Designing a minibinder for ribosomal protein S6

The target is 30S ribosomal protein S6 from Kallipyga.

Target sequence: MNQYEMVVILRADVEEEDRKKVLNRLIDAIDETGKVLDLDEWGNRKLAYPIDFKKDGYYVVLTYEAEPETVQEVERRARILDNILRYLTVKKEA

Starting minibinder: GEEEEVEYEDLSPEERKKFEEAYGELLEEALKKGKPTLLIALAILFPPYAKAIFRFFYKILKKRLSKKQLEKFKRQARKFKDKIPGVEEILKED

The two are predicted to dock like this:
Amino acid sequence: MNQYEMVVILRADVEEEDRKKVLNRLIDAIDETGKVLDLDEWGNRKLAYPIDFKKDGYYVVLTYEAEPETVQEVERRARILDNILRYLTVKKEA
Amino acid sequence: GEEEEVEYEDLSPEERKKFEEAYGELLEEALKKGKPTLLIALAILFPPYAKAIFRFFYKILKKRLSKKQLEKFKRQARKFKDKIPGVEEILKED
């Protein structure tokens, strides 16, 4: 398995419970065959450039170990979740 | 075209100030967390500004990272040359 860091920008205008549900959808995919190493919520921050007319975003960094197939599923879920504005996964190198 | 990459030099003084404030905060958070390679993802998440954001980060990181950390950062950044126009030229700058 490799380690990955995933930056997720969520809509800032949702309740904490809804944010947790979104993040749990990603975590559930990871936990099937991988392991979450860290969930780091940077919180609400102003966007220098609006995303979908939103001026604020909720930044989260999710660090995990997984096989490439699991990374693809995590990203597939992120792509279809309405509360996620942007995401990108970077593979960590040794 | 309107999808062409924005150069830092083309930003107005007001745009540049907003840019430096927003991305300076993200840079400091990533360094505080010991995760400078996240700045690559943070630049990519904001097209057509990815080149300008990456150049801003790299100028600062050259002064802040150890030689070993900087080489790791550069190796990771090269993997995203399709998403950061001119990344190889930027990495050669002093």

All structures and effects on binding here are computed, not measured, and reflect how a structure prediction model judges the interface.

1. What does Ala30→Leu/Lys35→Glu/Lys79→Arg do to the binder? Ala30 grazes target Trp42, Lys35 forms salt bridges with target Glu5 and Asp38, and Lys79 pairs with target Glu93.

Result: Predicted binding is much weaker than for the parent, the best design so far. Leu30 meets target Trp42, but those salt bridges vanish. Glu35 sits beside target Glu5, where like charges probably repel.

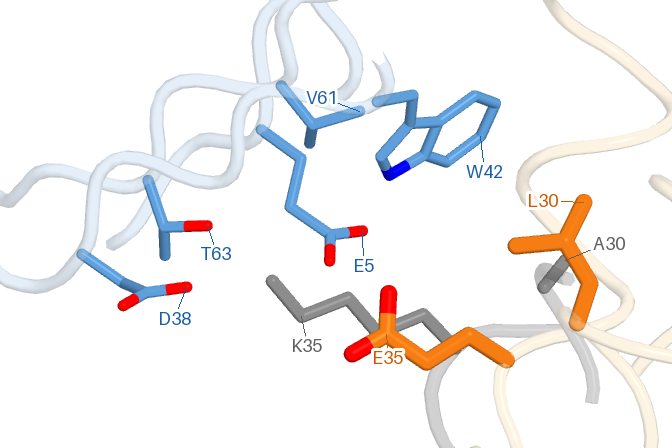
Lys35→Glu and Ala30→Leu near target Glu5, Asp38 and Trp42, with old side chains gray, new ones orange and target residues blue. Here and below, any dashes link polar atoms that lie close in one sampled model; the text counts only contacts that most of the models share.

2. How does Ala30→Ser/Thr37→Ile/Leu45→Phe/Lys83→Leu fare? Leu45, in helix 2, rests on target strand residues Val7, Arg86, Tyr87 and Leu88. The other three make little or no contact.

Result: It scores far below the parent. Ile37 and Phe45 add packing, but binder Lys35 loses its salt bridge to target Glu5. The extra bulk may shift the helix.

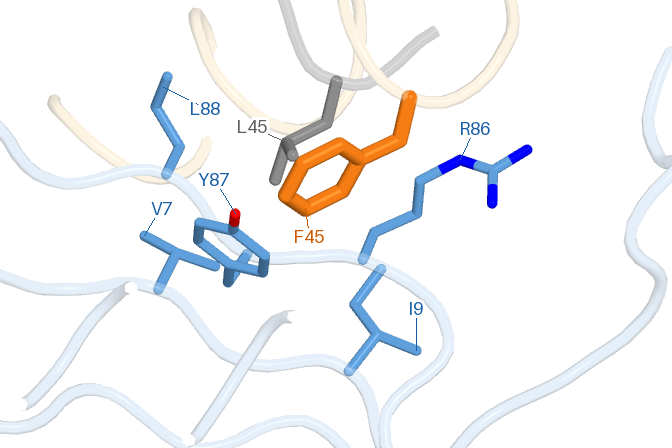
Leu45→Phe among target Val7, Ile9, Arg86, Tyr87 and Leu88.

3. What about Leu26→Met/Glu29→Lys/Phe80→Leu? Leu26 lies against target Trp42 and Tyr59, Glu29 pairs with target Arg45, and Phe80 touches target Val90.

Result: Predicted affinity falls. Met26 and Leu80 keep the same partners, while Lys29 puts a positive charge beside target Arg45, a plausible contributor.

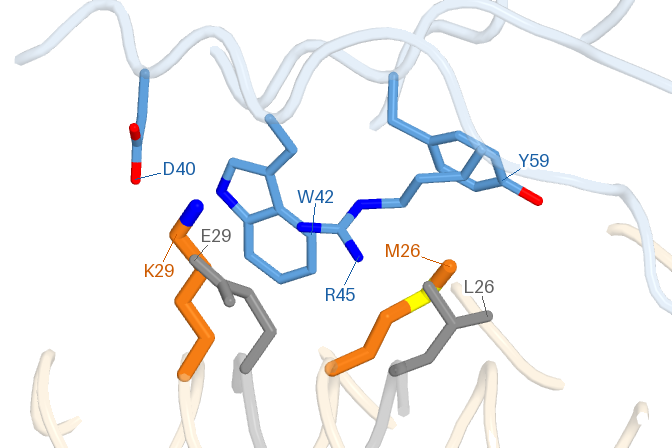
Leu26→Met and Glu29→Lys beside target Trp42, Arg45 and Tyr59.

4. How does helix 2 take Leu38→Asp/Leu42→Tyr/Ile44→Leu? Both leucines contact target Trp42, with Leu38 also reaching target Val61 and Leu42 target Tyr59. Ile44 meets target Leu88.

Result: The design ranks far worse, and the model cannot place it reliably. Burying a charge at position 38 may be costly, though the mutations cannot be separated.

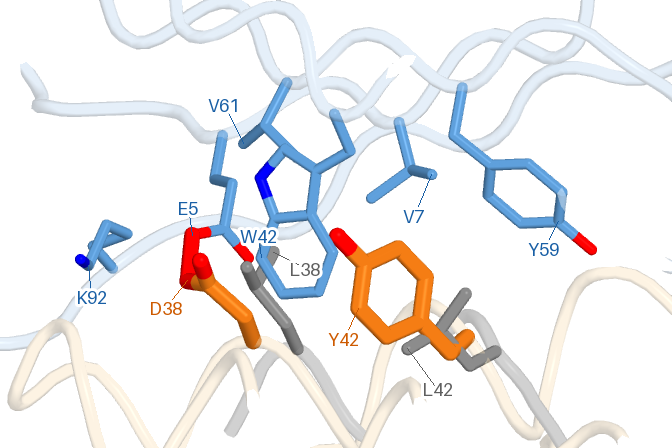
Leu42→Tyr and Leu38→Asp with target Trp42, Tyr59 and Val61.

5. What happens with Ala22→Glu/Glu25→Asp in helix 1? Ala22 sits against target Ala48, and Glu25 just brushes target Arg45.

Result: The pair is predicted to be harmless, but the parent stays. Glu22 adds contact with target Lys46 and a hydrogen bond to the target Ala48 backbone, perhaps too exposed to matter.

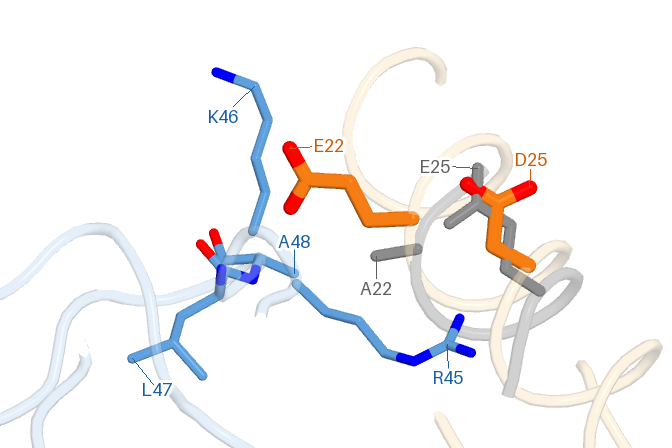
Ala22→Glu and Glu25→Asp near target Arg45, Lys46 and Ala48.

6. What follows from Lys33→Arg/Leu38→Glu/Leu42→Arg/Phe46→Tyr? Lys33 pairs with target Asp40, the leucines cover target Trp42, and Phe46 contacts target Ile9, Leu47 and Ile51.

Result: Predicted affinity falls sharply, and no dependable binding arrangement emerges. Charging both leucine positions probably disrupts the hydrophobic center of the interface.

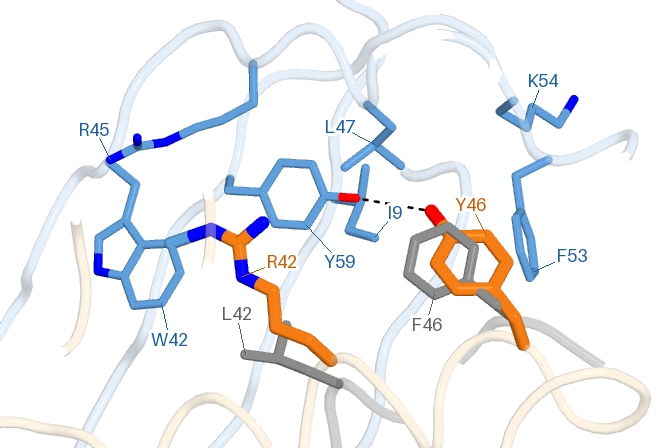
Phe46→Tyr and Leu42→Arg with target Ile9, Trp42, Leu47 and Tyr59.

7. How does Glu29→Arg/Tyr49→Phe compare? Glu29 bridges to target Arg45, and the binder's Tyr49 leans on the target's own Tyr49.

Result: It scores below the parent. Arg29 finds target Asp40 and Phe49 keeps the aromatic contact, but binder Leu26 leaves target Tyr59 and binder Leu38 leaves target Trp42. That lost packing may outweigh the new salt bridge.

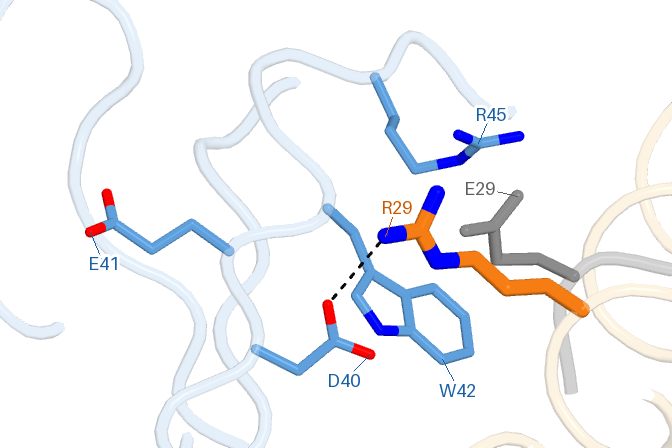
Glu29→Arg near target Asp40, Trp42 and Arg45.

8. What is the effect of Lys18→Met/Tyr23→Phe/Leu45→Ser? Lys18 skims target Ala48, Tyr23 contacts target Ala48 and Tyr49, and Leu45 covers the patch around target Val7 and Leu88.

Result: The set is predicted to be very harmful. Phe23 loses target Tyr49, and Ser45 makes only a backbone hydrogen bond to target Arg86. Serine is probably too small and polar for this patch.

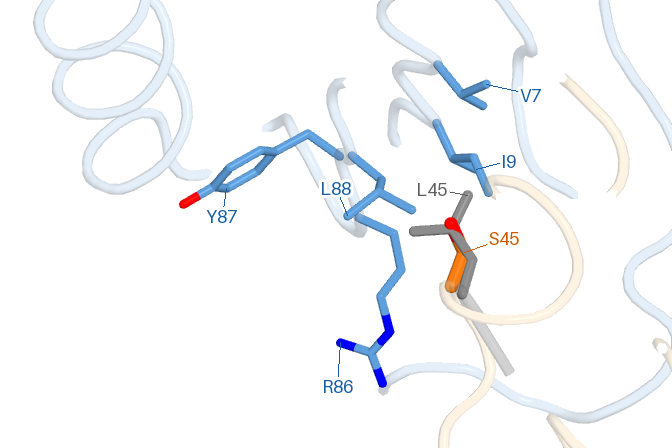
Leu45→Ser beside target Val7, Arg86 and Leu88.

9. What do two glutamines, Ala41→Gln/Phe46→Gln, do? Ala41 in helix 2 touches target Leu88, while loop residue Phe46 lies against target Ile9, Leu47 and Ile51.

Result: Predicted binding is stronger, and this becomes the parent. Gln41 hydrogen bonds to the target backbone at Glu5 and Leu88 and packs against target Val7, Leu88 and Val90. Gln46 bonds to target Tyr59 and the target Ala48 backbone. Satisfying these polar groups likely helps, though neither mutation is tested alone.

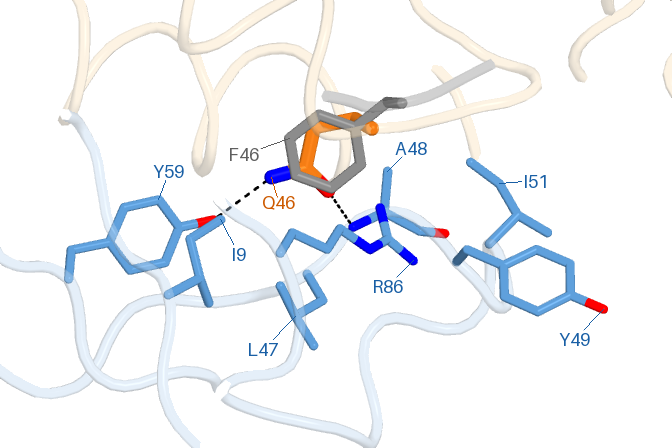
Phe46→Gln among target Ile9, Leu47, Ala48, Ile51 and Tyr59.

10. Where does Tyr23→Gln/Glu29→Arg lead? Tyr23 now bonds to the target Ala48 backbone and touches target Phe53, while Glu29 pairs with target Arg45.

Result: It ranks about level with the parent, which is kept. Gln23 makes little contact, and Arg29 bridges to target Asp40 while sitting near target Arg45. Gains and losses may cancel.

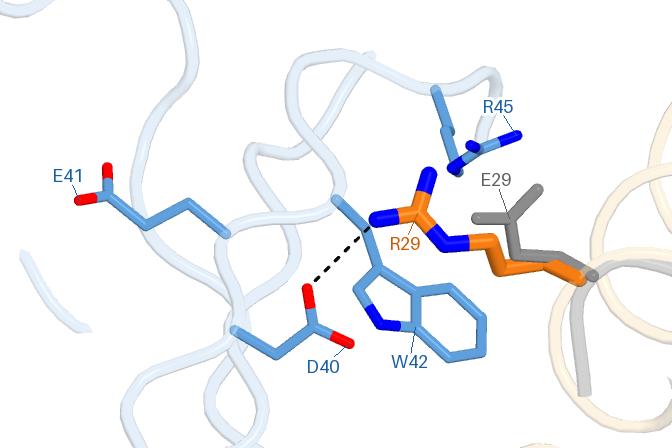
Glu29→Arg alongside target Asp40, Trp42 and Arg45.

11. What about Ala22→Asn/Leu45→Met/Ile53→Met/Gln76→Glu? Ala22 touches target Phe53, and Leu45 fills the patch by target Val7 and Ile9. Ile53 and Gln76 scarcely reach the target.

Result: Predicted binding is weaker. Met45 keeps leucine's partners and Asn22 moves to target Lys46. Binder Gln46 loses its hydrogen bond to target Ala48, which may contribute.

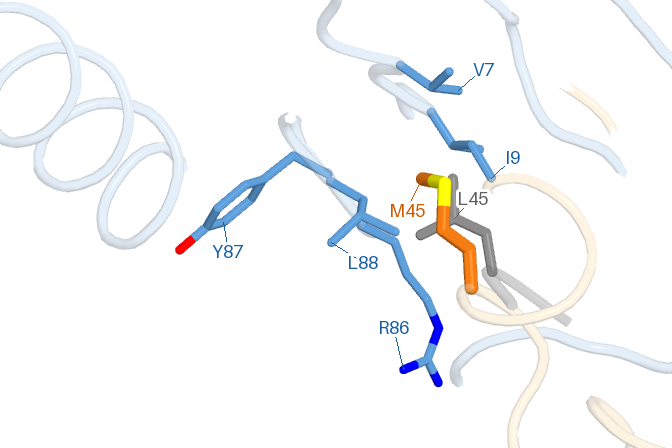
Leu45→Met with target Val7, Ile9 and Leu88.

12. How does Tyr23→Gln/Pro48→Ala/Lys79→Arg/Phe80→Trp fare? In that order, the old residues contact target Ala48 and Phe53, target Tyr49, target Glu93 and target Val90.

Result: It scores above the parent and replaces it. Trp80 settles on target Leu88, and binder Gln76 gains a hydrogen bond to target Glu93. The other three new residues make little or no contact, so the larger ring is a plausible but unproven cause.

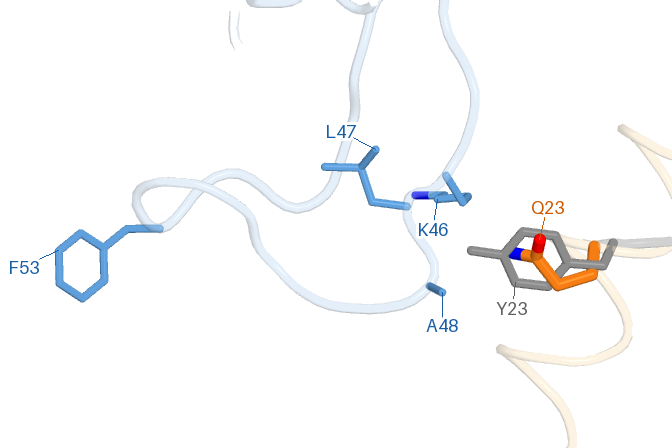
Tyr23→Gln near target Ala48 and Phe53.

13. What comes of Phe19→Val/Gln23→Glu/Leu26→Arg/Leu38→Ile? Phe19 and, faintly, Gln23 touch target Ala48. Leu26 spans target Trp42, Arg45 and Tyr59, while Leu38 meets target Glu5, Val7, Trp42 and Val61.

Result: Predicted affinity falls steeply. Ile38 keeps its partners, but Arg26 retains only target Tyr59 and Val19 hardly reaches target Ala48. Thinner packing along helix 1 may be responsible.

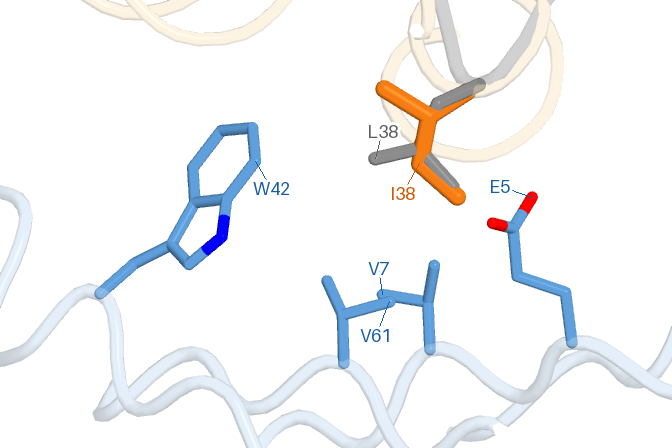
Leu38→Ile among target Glu5, Val7, Trp42 and Val61.

14. What does Gln23→Leu/Leu26→Ile/Gln46→Asn/Arg79→Phe change? Leu26 contacts target Trp42, Arg45 and Tyr59, and Gln46 bonds to the target Ala48 backbone. The other two are largely free of the target.

Result: It ranks far worse. Ile26 loses both aromatic partners, and Asn46 loses the hydrogen bond. Even these conservative swaps alter branching and reach, which seem to matter here.

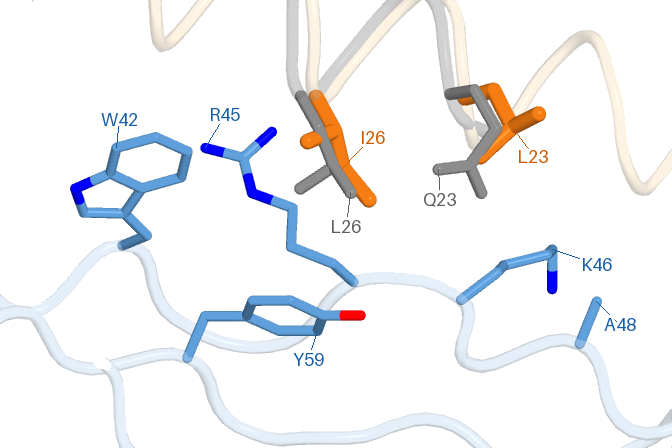
Leu26→Ile and Gln23→Leu near target Trp42, Arg45, Ala48 and Tyr59.

15. How does helix 1 take Phe19→Val/Glu29→Arg/Ala30→Phe? Phe19 rests on target Ala48, Glu29 pairs with target Arg45, and Ala30 grazes target Trp42.

Result: Predicted binding is much weaker. Arg29 switches to target Asp40, and Phe30 contacts target Trp42 and Val61. Binder Leu38 and Leu42 both lose that tryptophan, suggesting that the new ring crowds them out.

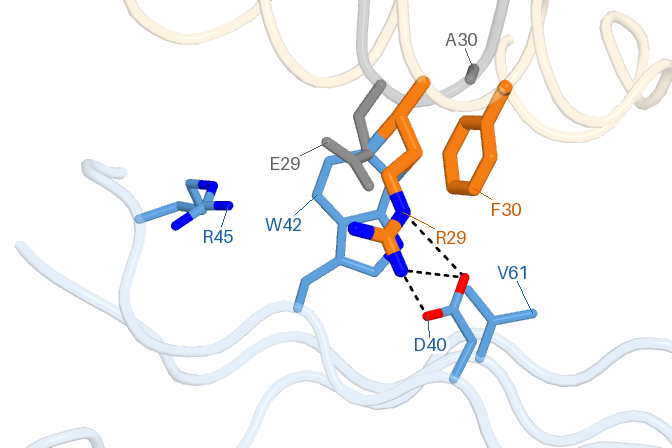
Glu29→Arg and Ala30→Phe with target Asp40, Trp42, Arg45 and Val61.

16. What happens with Gln41→Trp/Gln76→Asn? Gln41 hydrogen bonds to the target backbone at Glu5 and Leu88, and Gln76 to target Glu93.

Result: The pair is predicted to be harmful. Trp41 keeps the hydrophobic contacts, but neither replacement makes those hydrogen bonds, a likely reason for the drop.

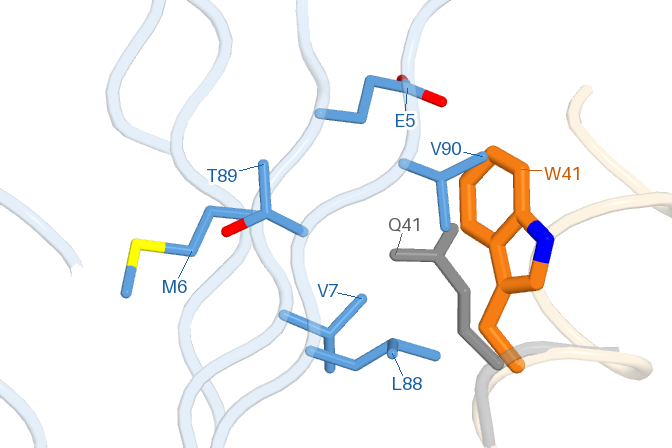
Gln41→Trp beside target Glu5, Val7, Leu88 and Val90.

17. How does Leu38→Arg/Gln41→Leu compare? Leu38 sits against target Val7, Trp42 and Val61, while Gln41 bonds to the target's strand backbone.

Result: It scores far below the parent. Arg38 forms salt bridges with target Glu5 and Asp40, but binder Lys35 loses its bridge to that glutamate, and Leu41 lacks the backbone bonds. The new charge pairs apparently do not compensate.

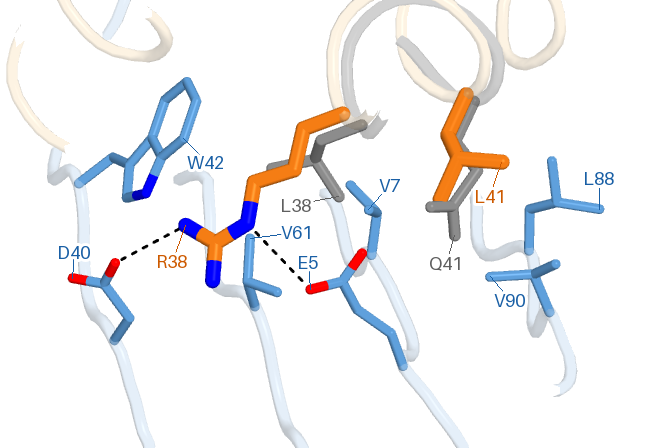
Gln41→Leu and Leu38→Arg with target Glu5, Asp40, Trp42 and Leu88.

18. What is the effect of Glu5→Gln/Ala48→Pro/Arg79→Lys? None of these binder residues holds a steady target contact, and the latter two mutations restore starting residues.

Result: Predicted affinity rises, making this the parent. Pro48 nestles against target Tyr49, and Lys79 regains its salt bridge to target Glu93. Gln5 stays off the target, so the restored contacts are the likelier explanation.

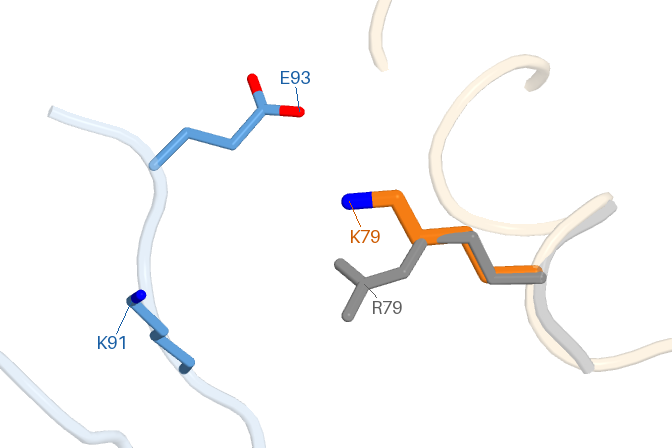
Arg79→Lys near target Lys91 and Glu93.

19. What does Lys33→Gln/Leu38→Glu do? Lys33 pairs with target Asp40, and Leu38 contacts target Glu5, Trp42 and Val61.

Result: The design ranks far worse, and its position on the target is uncertain. Glutamate probably suits neither the hydrophobic patch nor its acidic rim, and Gln33 cannot form a salt bridge.

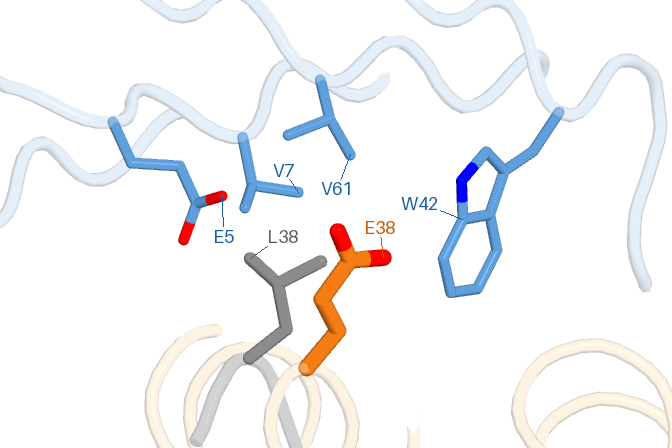
Leu38→Glu with target Glu5, Val7, Trp42 and Val61.

The best design comes from trial 18. It carries Glu5→Gln/Tyr23→Gln/Ala41→Gln/Phe46→Gln/Phe80→Trp, and its predicted binding is far stronger than the starting design's.

Final sequence: GEEEQVEYEDLSPEERKKFEEAQGELLEEALKKGKPTLLIQLAILQPPYAKAIFRFFYKILKKRLSKKQLEKFKRQARKWKDKIPGVEEILKED

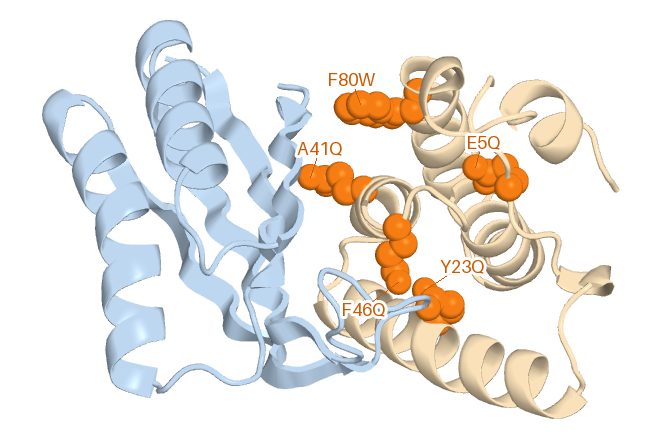
The final complex, with the target pale blue, the binder pale orange and side chains that differ from the start as orange spheres.

What does this target want from a binder? The predictions favor a leucine center: binder Leu26, Leu38 and Leu42 around target Trp42, and binder Leu45 on target Val7, Ile9 and Leu88. They also favor glutamines at binder positions 41 and 46, long enough to hydrogen bond to the target backbone, along with Pro48 against target Tyr49 and Trp80 over target Leu88 and Val90. At the rim, the favored design matches charges, pairing binder Lys33, Lys35 and Lys79 with target Asp40, Glu5 and Glu93, respectively, and binder Glu29 with target Arg45.

The predictions disfavor charges at binder positions 26, 38 and 42, an acid at 35, bulk at 30, replacements for Leu45, and loss of the glutamines' backbone bonds. Because every trial combines mutations, each single-position preference remains an inference.